Student: The target is an EthD domain-containing protein from Xylariales.

Target sequence: MSSKQVIVNILYPKEAASNFDMEYYIKTHMPLVQKIWGPLGLKSWTVGTVNPESGFHVQAFLVWDSLDAFEKAPADEIFGDIKNFTNATPVRWVGQLYGHSAISS

Starting minibinder: SMSVNEKLQKLVDLINKEGLTIEEAVEEIEDMKIEYKQKTDSNGRPYFILKLVGEDGDPMYVKLFLYEDDGKLEVMSINGFDSEAEYKAAVAN

The two are predicted to dock like this:
């Protein structure tokens, strides 16, 4: 069992791009995620677009304290909210965090 | 031929799009000839440990962690194992 931090990379399929409500996602969904998962080990989230030639059009990166913390987190309310901004179910890849920095320009 | 990544994407897409039951997901895994172990974590959440082999490539070993709501599945996350040894340990555990 790893004690290292992980990145959860959340990817939304390009096929649902025309119906993706980014305003809801940023202003409602991600604050809900932060409220529920922040106390449980979620440390940051970042959202952006991605070139649809990848197969996806929106990506999020979530840093978690550990894989175990992410896997134990209650998901019903957060996953149940997805229908309010997209018709698609995202794919979520997990990887070990090796480094990150926030640098002011 | 289908790469290991294409096999994995196809399986994930089938589960997520059709809202398969665990039994239906097993049928798809077996139809795709993917070696697997079905497990349940200490919180009662189901997962698969998969060995995927494409026609030309080395195997890929993944944990497919599942979310279940009203008997229908969603793939919660995909986690790659770093080695065959790690995969074998996970299967044995």
């Amino acid at each position: 069992m790893s004690s290292k931090q992980v990145i959860v990379n959340i990817l939304y399929p390009k096929e649902a791009a025309s119906n993706f409500d980014m305003e809801y996602y940023i202003k409602t969904h991600m604050p809900l995620v932060q409220k529920i998962w922040g106390p449980l080990g979620l440390k940051s989230w970042t959202v952006g677009t991605v070139n649809p030639e990848s197969g996806f059009h929106v990506q999020a990166f979530l840093v978690w304290d550990s894989l175990d913390a992410f896997e134990k987190a209650p998901a019903d309310e957060i996953f149940g909210d997805i229908k309010n901004f997209t018709n698609a179910t995202p794919v979520r890849w997990v990887g070990q965090l090796y480094g990150h920095s926030a640098i002011s320009s | 031929s289908m790469s290991v990544n294409e096999k994995l994407q196809k399986l994930v897409d089938l589960i997520n799009k059709e809202g398969l039951t665990i039994e239906e997901a097993v049928e798809e895994i077996e139809d795709m000839k993917i070696e697997y172990k079905q497990k349940t974590d200490s919180n009662g959440r189901p997962y698969f440990i998969l060995k995927l082999v494409g026609e030309d490539g080395d195997p890929m070993y993944v944990k497919l962690f599942l979310y279940e709501d009203d008997g229908k599945l969603e793939v919660m996350s995909i986690n790659g194992f770093d080695s065959e040894a790690e995969y074998k340990a996970a299967v044995a555990n």

The structures and effects discussed here are computed predictions, with no binding measurements behind them.

What does the mutation M76E do?

Tutor: Binder M76, on the fourth strand, packs against target F70 and F79. Glutamate is predicted to weaken binding greatly, and no reliable pose emerges. Burying a charge against two aromatic rings is probably too costly.

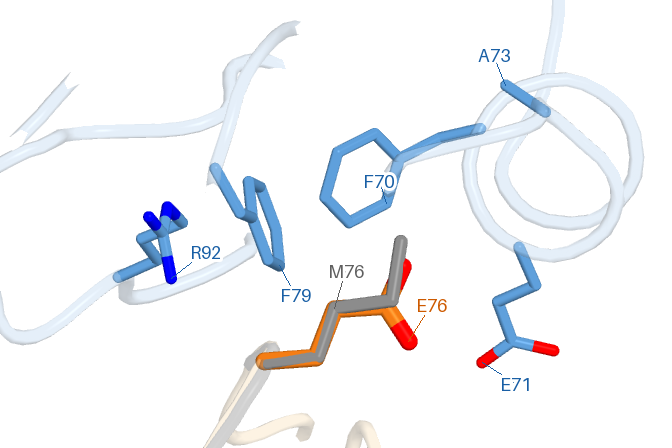
M76E, laid onto the earlier pose near target F70, E71, A73, F79 and R92, with the old side chain gray, the new one orange and target residues blue. Here and below, any dashes link polar atoms that lie close in one sampled model; the discussion ignores those that don't recur across predictions.

Student: What about L8R?

Tutor: L8, in the binder's first helix, rests on target W93. This variant is predicted to bind worse, and its placement is uncertain. A long, charged side chain likely makes a poorer cover for the tryptophan.

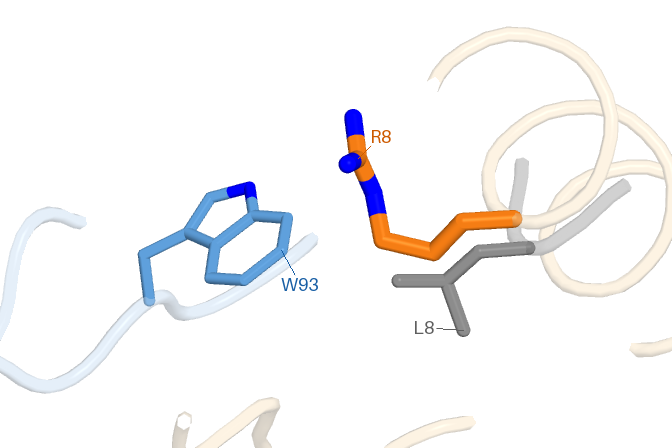
L8R beside target W93.

Student: And F65T?

Tutor: Binder F65, on the third strand, packs against target E71. Threonine is predicted to weaken binding. It forms a hydrogen bond to E71, but that apparently does not repay the loss of nonpolar surface.

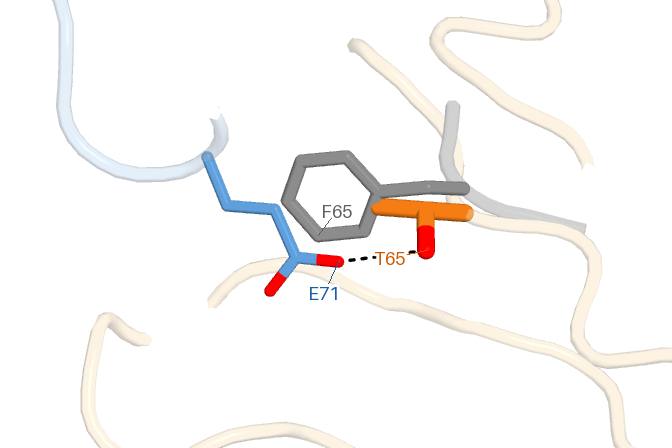
F65T beside target E71.

Student: How does F65I compare?

Tutor: It replaces the same ring against target E71, and it too is predicted to bind worse than the baseline. Isoleucine still packs on E71, so being nonpolar is not enough. Like threonine, it branches right next to the backbone, which may fit poorly here.

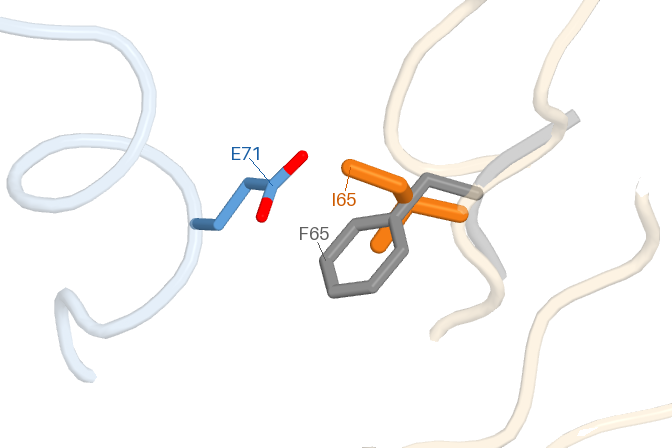
F65I beside target E71.

Student: What happens with L50A?

Tutor: L50, on the binder's second strand, has no lasting contact with the target. The mutation is predicted to strengthen binding, so it joins the baseline. Alanine makes no steady contact either, and binder E74 loses its salt bridge to target R92. The contacts do not explain the gain.

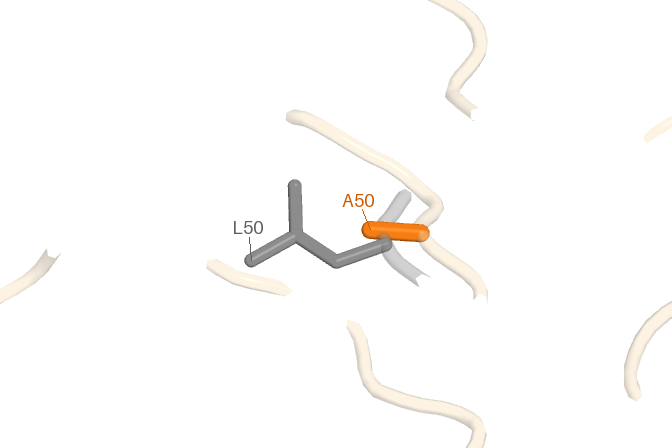
L50A, with no target residue near enough to show.

Student: And F65L on that baseline?

Tutor: Again the phenylalanine against target E71 is replaced. The leucine variant is predicted to bind better and is carried forward. It keeps the packing on E71, while binder N43 gains contact with target K72. Leucine branches farther out than isoleucine or threonine and may fit better, though those two were tried without L50A.

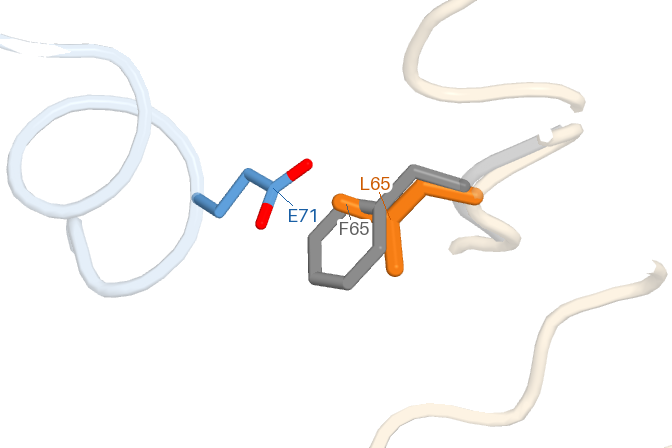
F65L beside target E71.

Student: What if a step combines R45E and L65T?

Tutor: Binder R45, on the second strand, hydrogen-bonds to the backbone of target E71 and A73, and L65 packs on E71. Together the mutations are predicted to weaken binding sharply, leaving no dependable pose. Glutamate cannot donate those hydrogen bonds and may repel E71, while threonine offers less packing. Their shares cannot be separated.

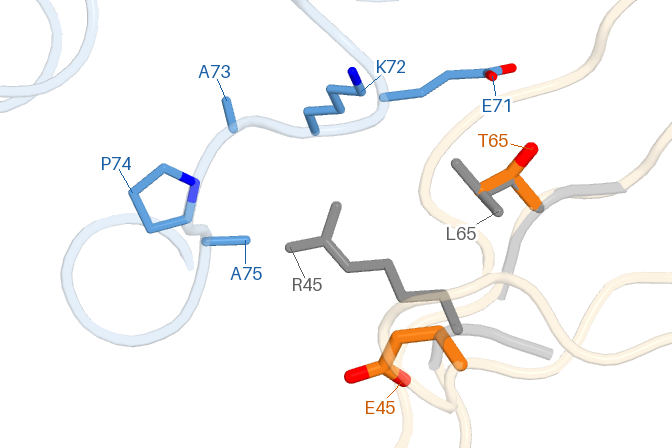
R45E and L65T, laid onto the earlier pose near target E71, K72, A73, P74 and A75.

Student: What does K63S do?

Tutor: K63, on the binder's third strand, forms a salt bridge with target E71. With serine, the design is predicted to bind much worse. The new residue holds no steady contact, and binder N79 loses its packing on target V94. Pairing E71 with a positive charge appears important.

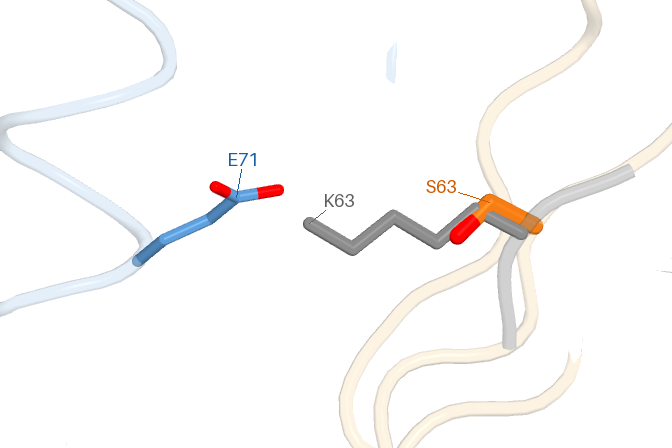
K63S near target E71.

Student: How about Y67L?

Tutor: Binder Y67, on the same strand, packs against target A75, D76 and F79 and hydrogen-bonds to D76. Leucine is predicted to weaken binding. It retains only F79, and binder N79 again loses target V94. Tyrosine's broad ring and polar tip probably suit this partly oily, partly acidic patch better.

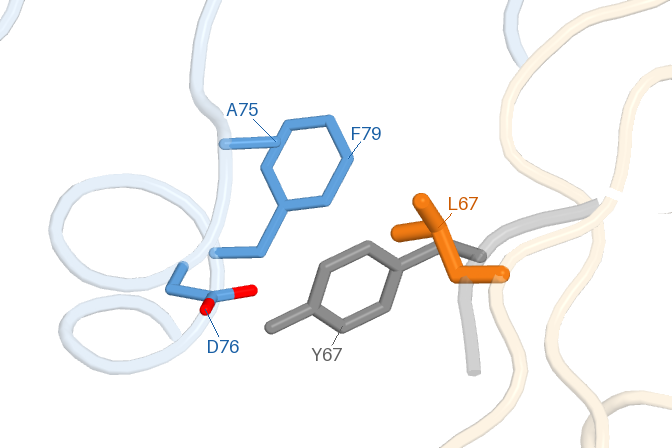
Y67L near target A75, D76 and F79.

Student: What about E30K with G80P?

Tutor: Neither E30, in the binder's second helix, nor G80, on its fourth strand, touches the target consistently. The pair is predicted to strengthen binding, and both enter the baseline. K30 still makes no steady contact, whereas P80 packs on target W93. Proline may add nonpolar surface and stiffen the backbone, but neither mutation was tried alone.

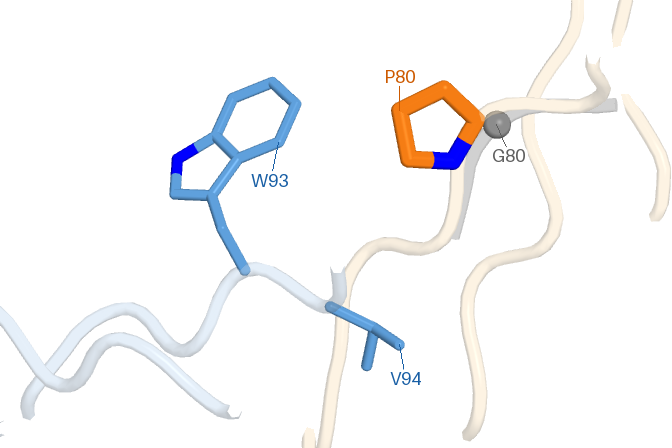
G80P near target W93 and V94.

Student: And R45K?

Tutor: Binder R45 donates hydrogen bonds to the backbone of target E71 and A73. The lysine version is predicted to bind far worse. It keeps the charge and bonds to both residues, so the contacts do not account for the drop. Arginine's flat head, with its several donors, may hold that backbone more securely.

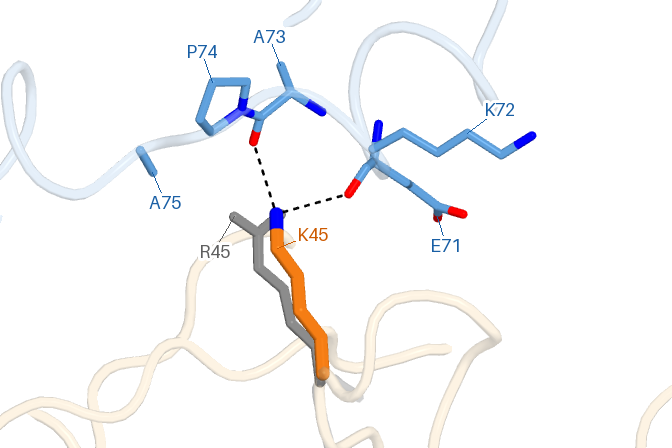
R45K near target E71, K72, A73, P74 and A75.

Student: What comes of S77H?

Tutor: S77, on the binder's fourth strand, sits against target F70. Histidine is predicted to weaken binding. It packs on target L67, F70, E71, R92 and V94 and hydrogen-bonds to E71, but binder D41 now lies near the like-charged E71. Crowding or repulsion may outweigh the added contacts.

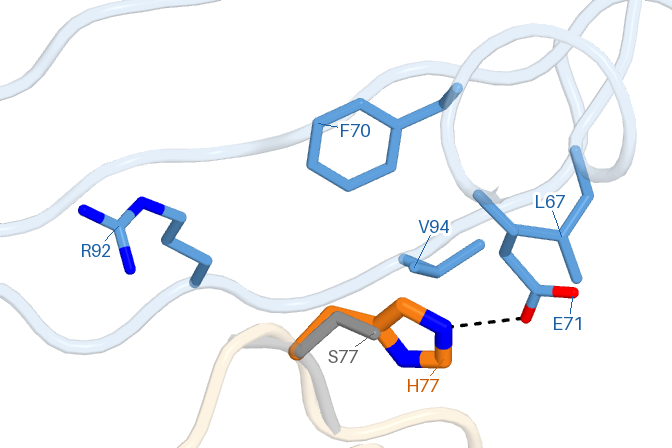
S77H among target L67, F70, E71, R92 and V94.

Student: What does N79S change?

Tutor: Binder N79, farther along that strand, packs on target V94. Serine is predicted to leave binding about the same, so the baseline keeps asparagine. The smaller residue only grazes target L67, E71 and V94, and the salt bridge from binder E74 to target R92 is absent. Neither that bridge nor the V94 packing seems essential.

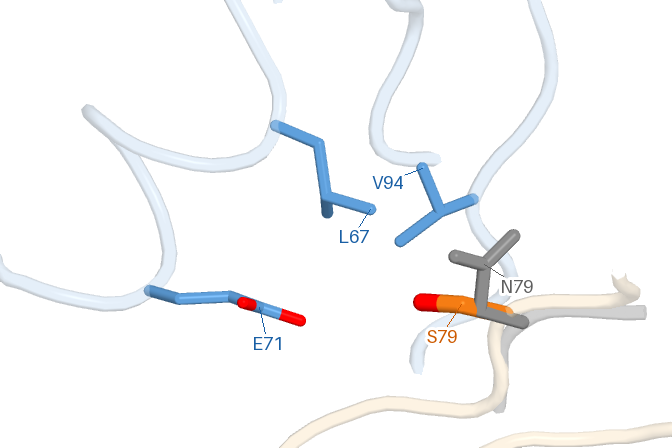
N79S near target L67, E71 and V94.

Student: And Y67K?

Tutor: This replaces the binder tyrosine that covers target A75, D76 and F79 and hydrogen-bonds to D76. It is predicted to weaken binding substantially. Lysine makes a salt bridge with D76 and packs on F79, and binder I78 gains target V91, but A75 is lost. A flexible charged chain is apparently a poor substitute for the ring.

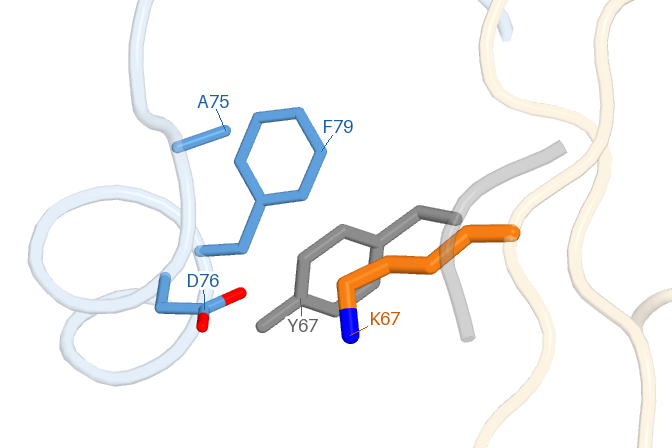
Y67K near target A75, D76 and F79.

Student: How do L8V and Q9M fare together?

Tutor: In the binder's first helix, L8 packs on target W93, and Q9 just brushes target F56 and V91. The double mutant is predicted to bind better and becomes the baseline. V8 stays on W93, M9 packs on V91 and W93, and binder M60 also reaches W93. Fuller nonpolar cover of the tryptophan is a plausible reason, though neither mutation can be credited alone.

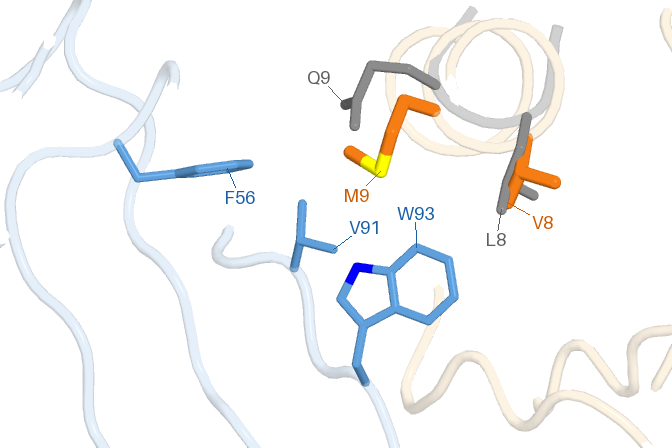
L8V and Q9M near target F56, V91 and W93.

Student: What about Y67F with S77L?

Tutor: Binder Y67 lies on target A75, D76 and F79, with its hydrogen bond to D76, and S77 touches target F70. The combination is predicted to bind much worse, with no trustworthy pose. Phenylalanine lacks the hydroxyl for D76, and leucine may crowd serine's space. Either or both could be responsible.

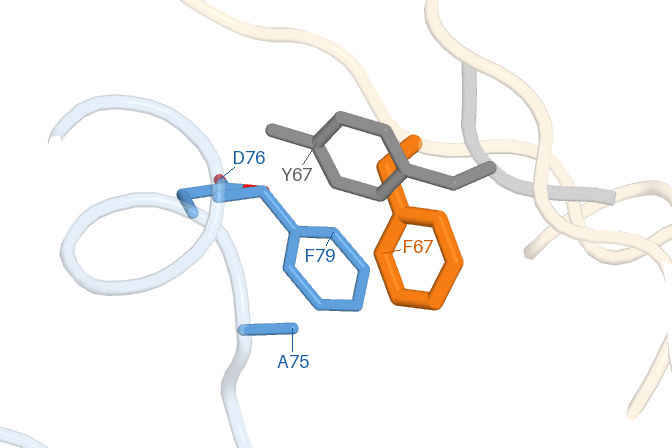
Y67F near target A75, D76 and F79.

Student: And N16D with Y67V?

Tutor: N16, in the binder's first helix, packs on target T89, while Y67 covers target A75, D76 and F79. This step is predicted to weaken binding severely. Neither new residue keeps a steady contact. Valine is probably too short for tyrosine's patch, but the new charge at 16 may also contribute.

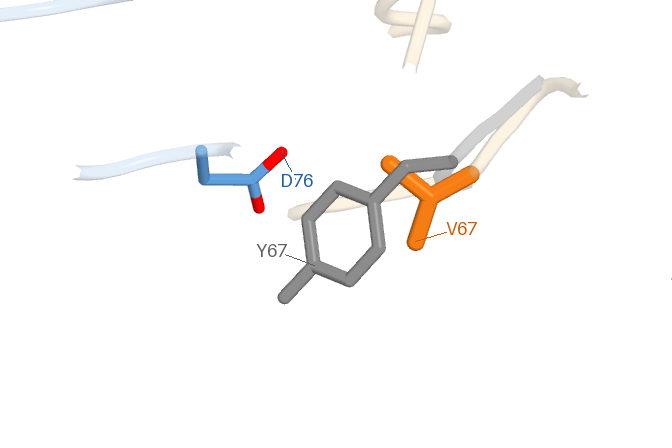
Y67V near target D76, with the old binder laid onto the new pose.

Student: Which design comes out best overall?

Tutor: The baseline carrying L8V, Q9M, E30K, L50A, F65L and G80P. It is predicted to bind far better than the starting design, with a confidently modelled interface.

Final sequence: SMSVNEKVMKLVDLINKEGLTIEEAVEEIKDMKIEYKQKTDSNGRPYFIAKLVGEDGDPMYVKLLLYEDDGKLEVMSINPFDSEAEYKAAVAN

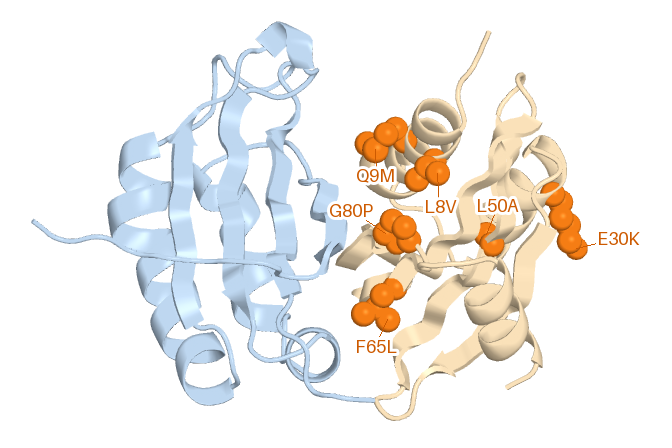
The final complex, with the target pale blue, the binder pale orange and the side chains that differ from the start as orange spheres.

Student: So what does this target want from a binder?

Tutor: The predictions favor a binder strand that pairs with the target's, here through backbone hydrogen bonds from I78 to target R92 and V94. Around target W93 they favor nonpolar side chains, supplied by binder V8, M9, M60, I78 and P80. Target F70 and F79 suit a nonpolar partner such as binder M76, with small S77 beside it.

Near target E71, they favor lysine at binder position 63 for the salt bridge, leucine at 65 for packing, and arginine at 45 to hold the backbone of target E71 and A73. Tyrosine at binder position 67 suits target A75, D76 and F79, and every variant replacing it is predicted to bind worse. Binder position 79 tolerates either asparagine or serine.

They disfavor charges at binder positions 8 and 76, threonine or isoleucine at 65, bulk at 77, serine at 63 and even lysine at 45. Extra hydrogen bonds or salt bridges are not favored when they cost a side chain that already fits.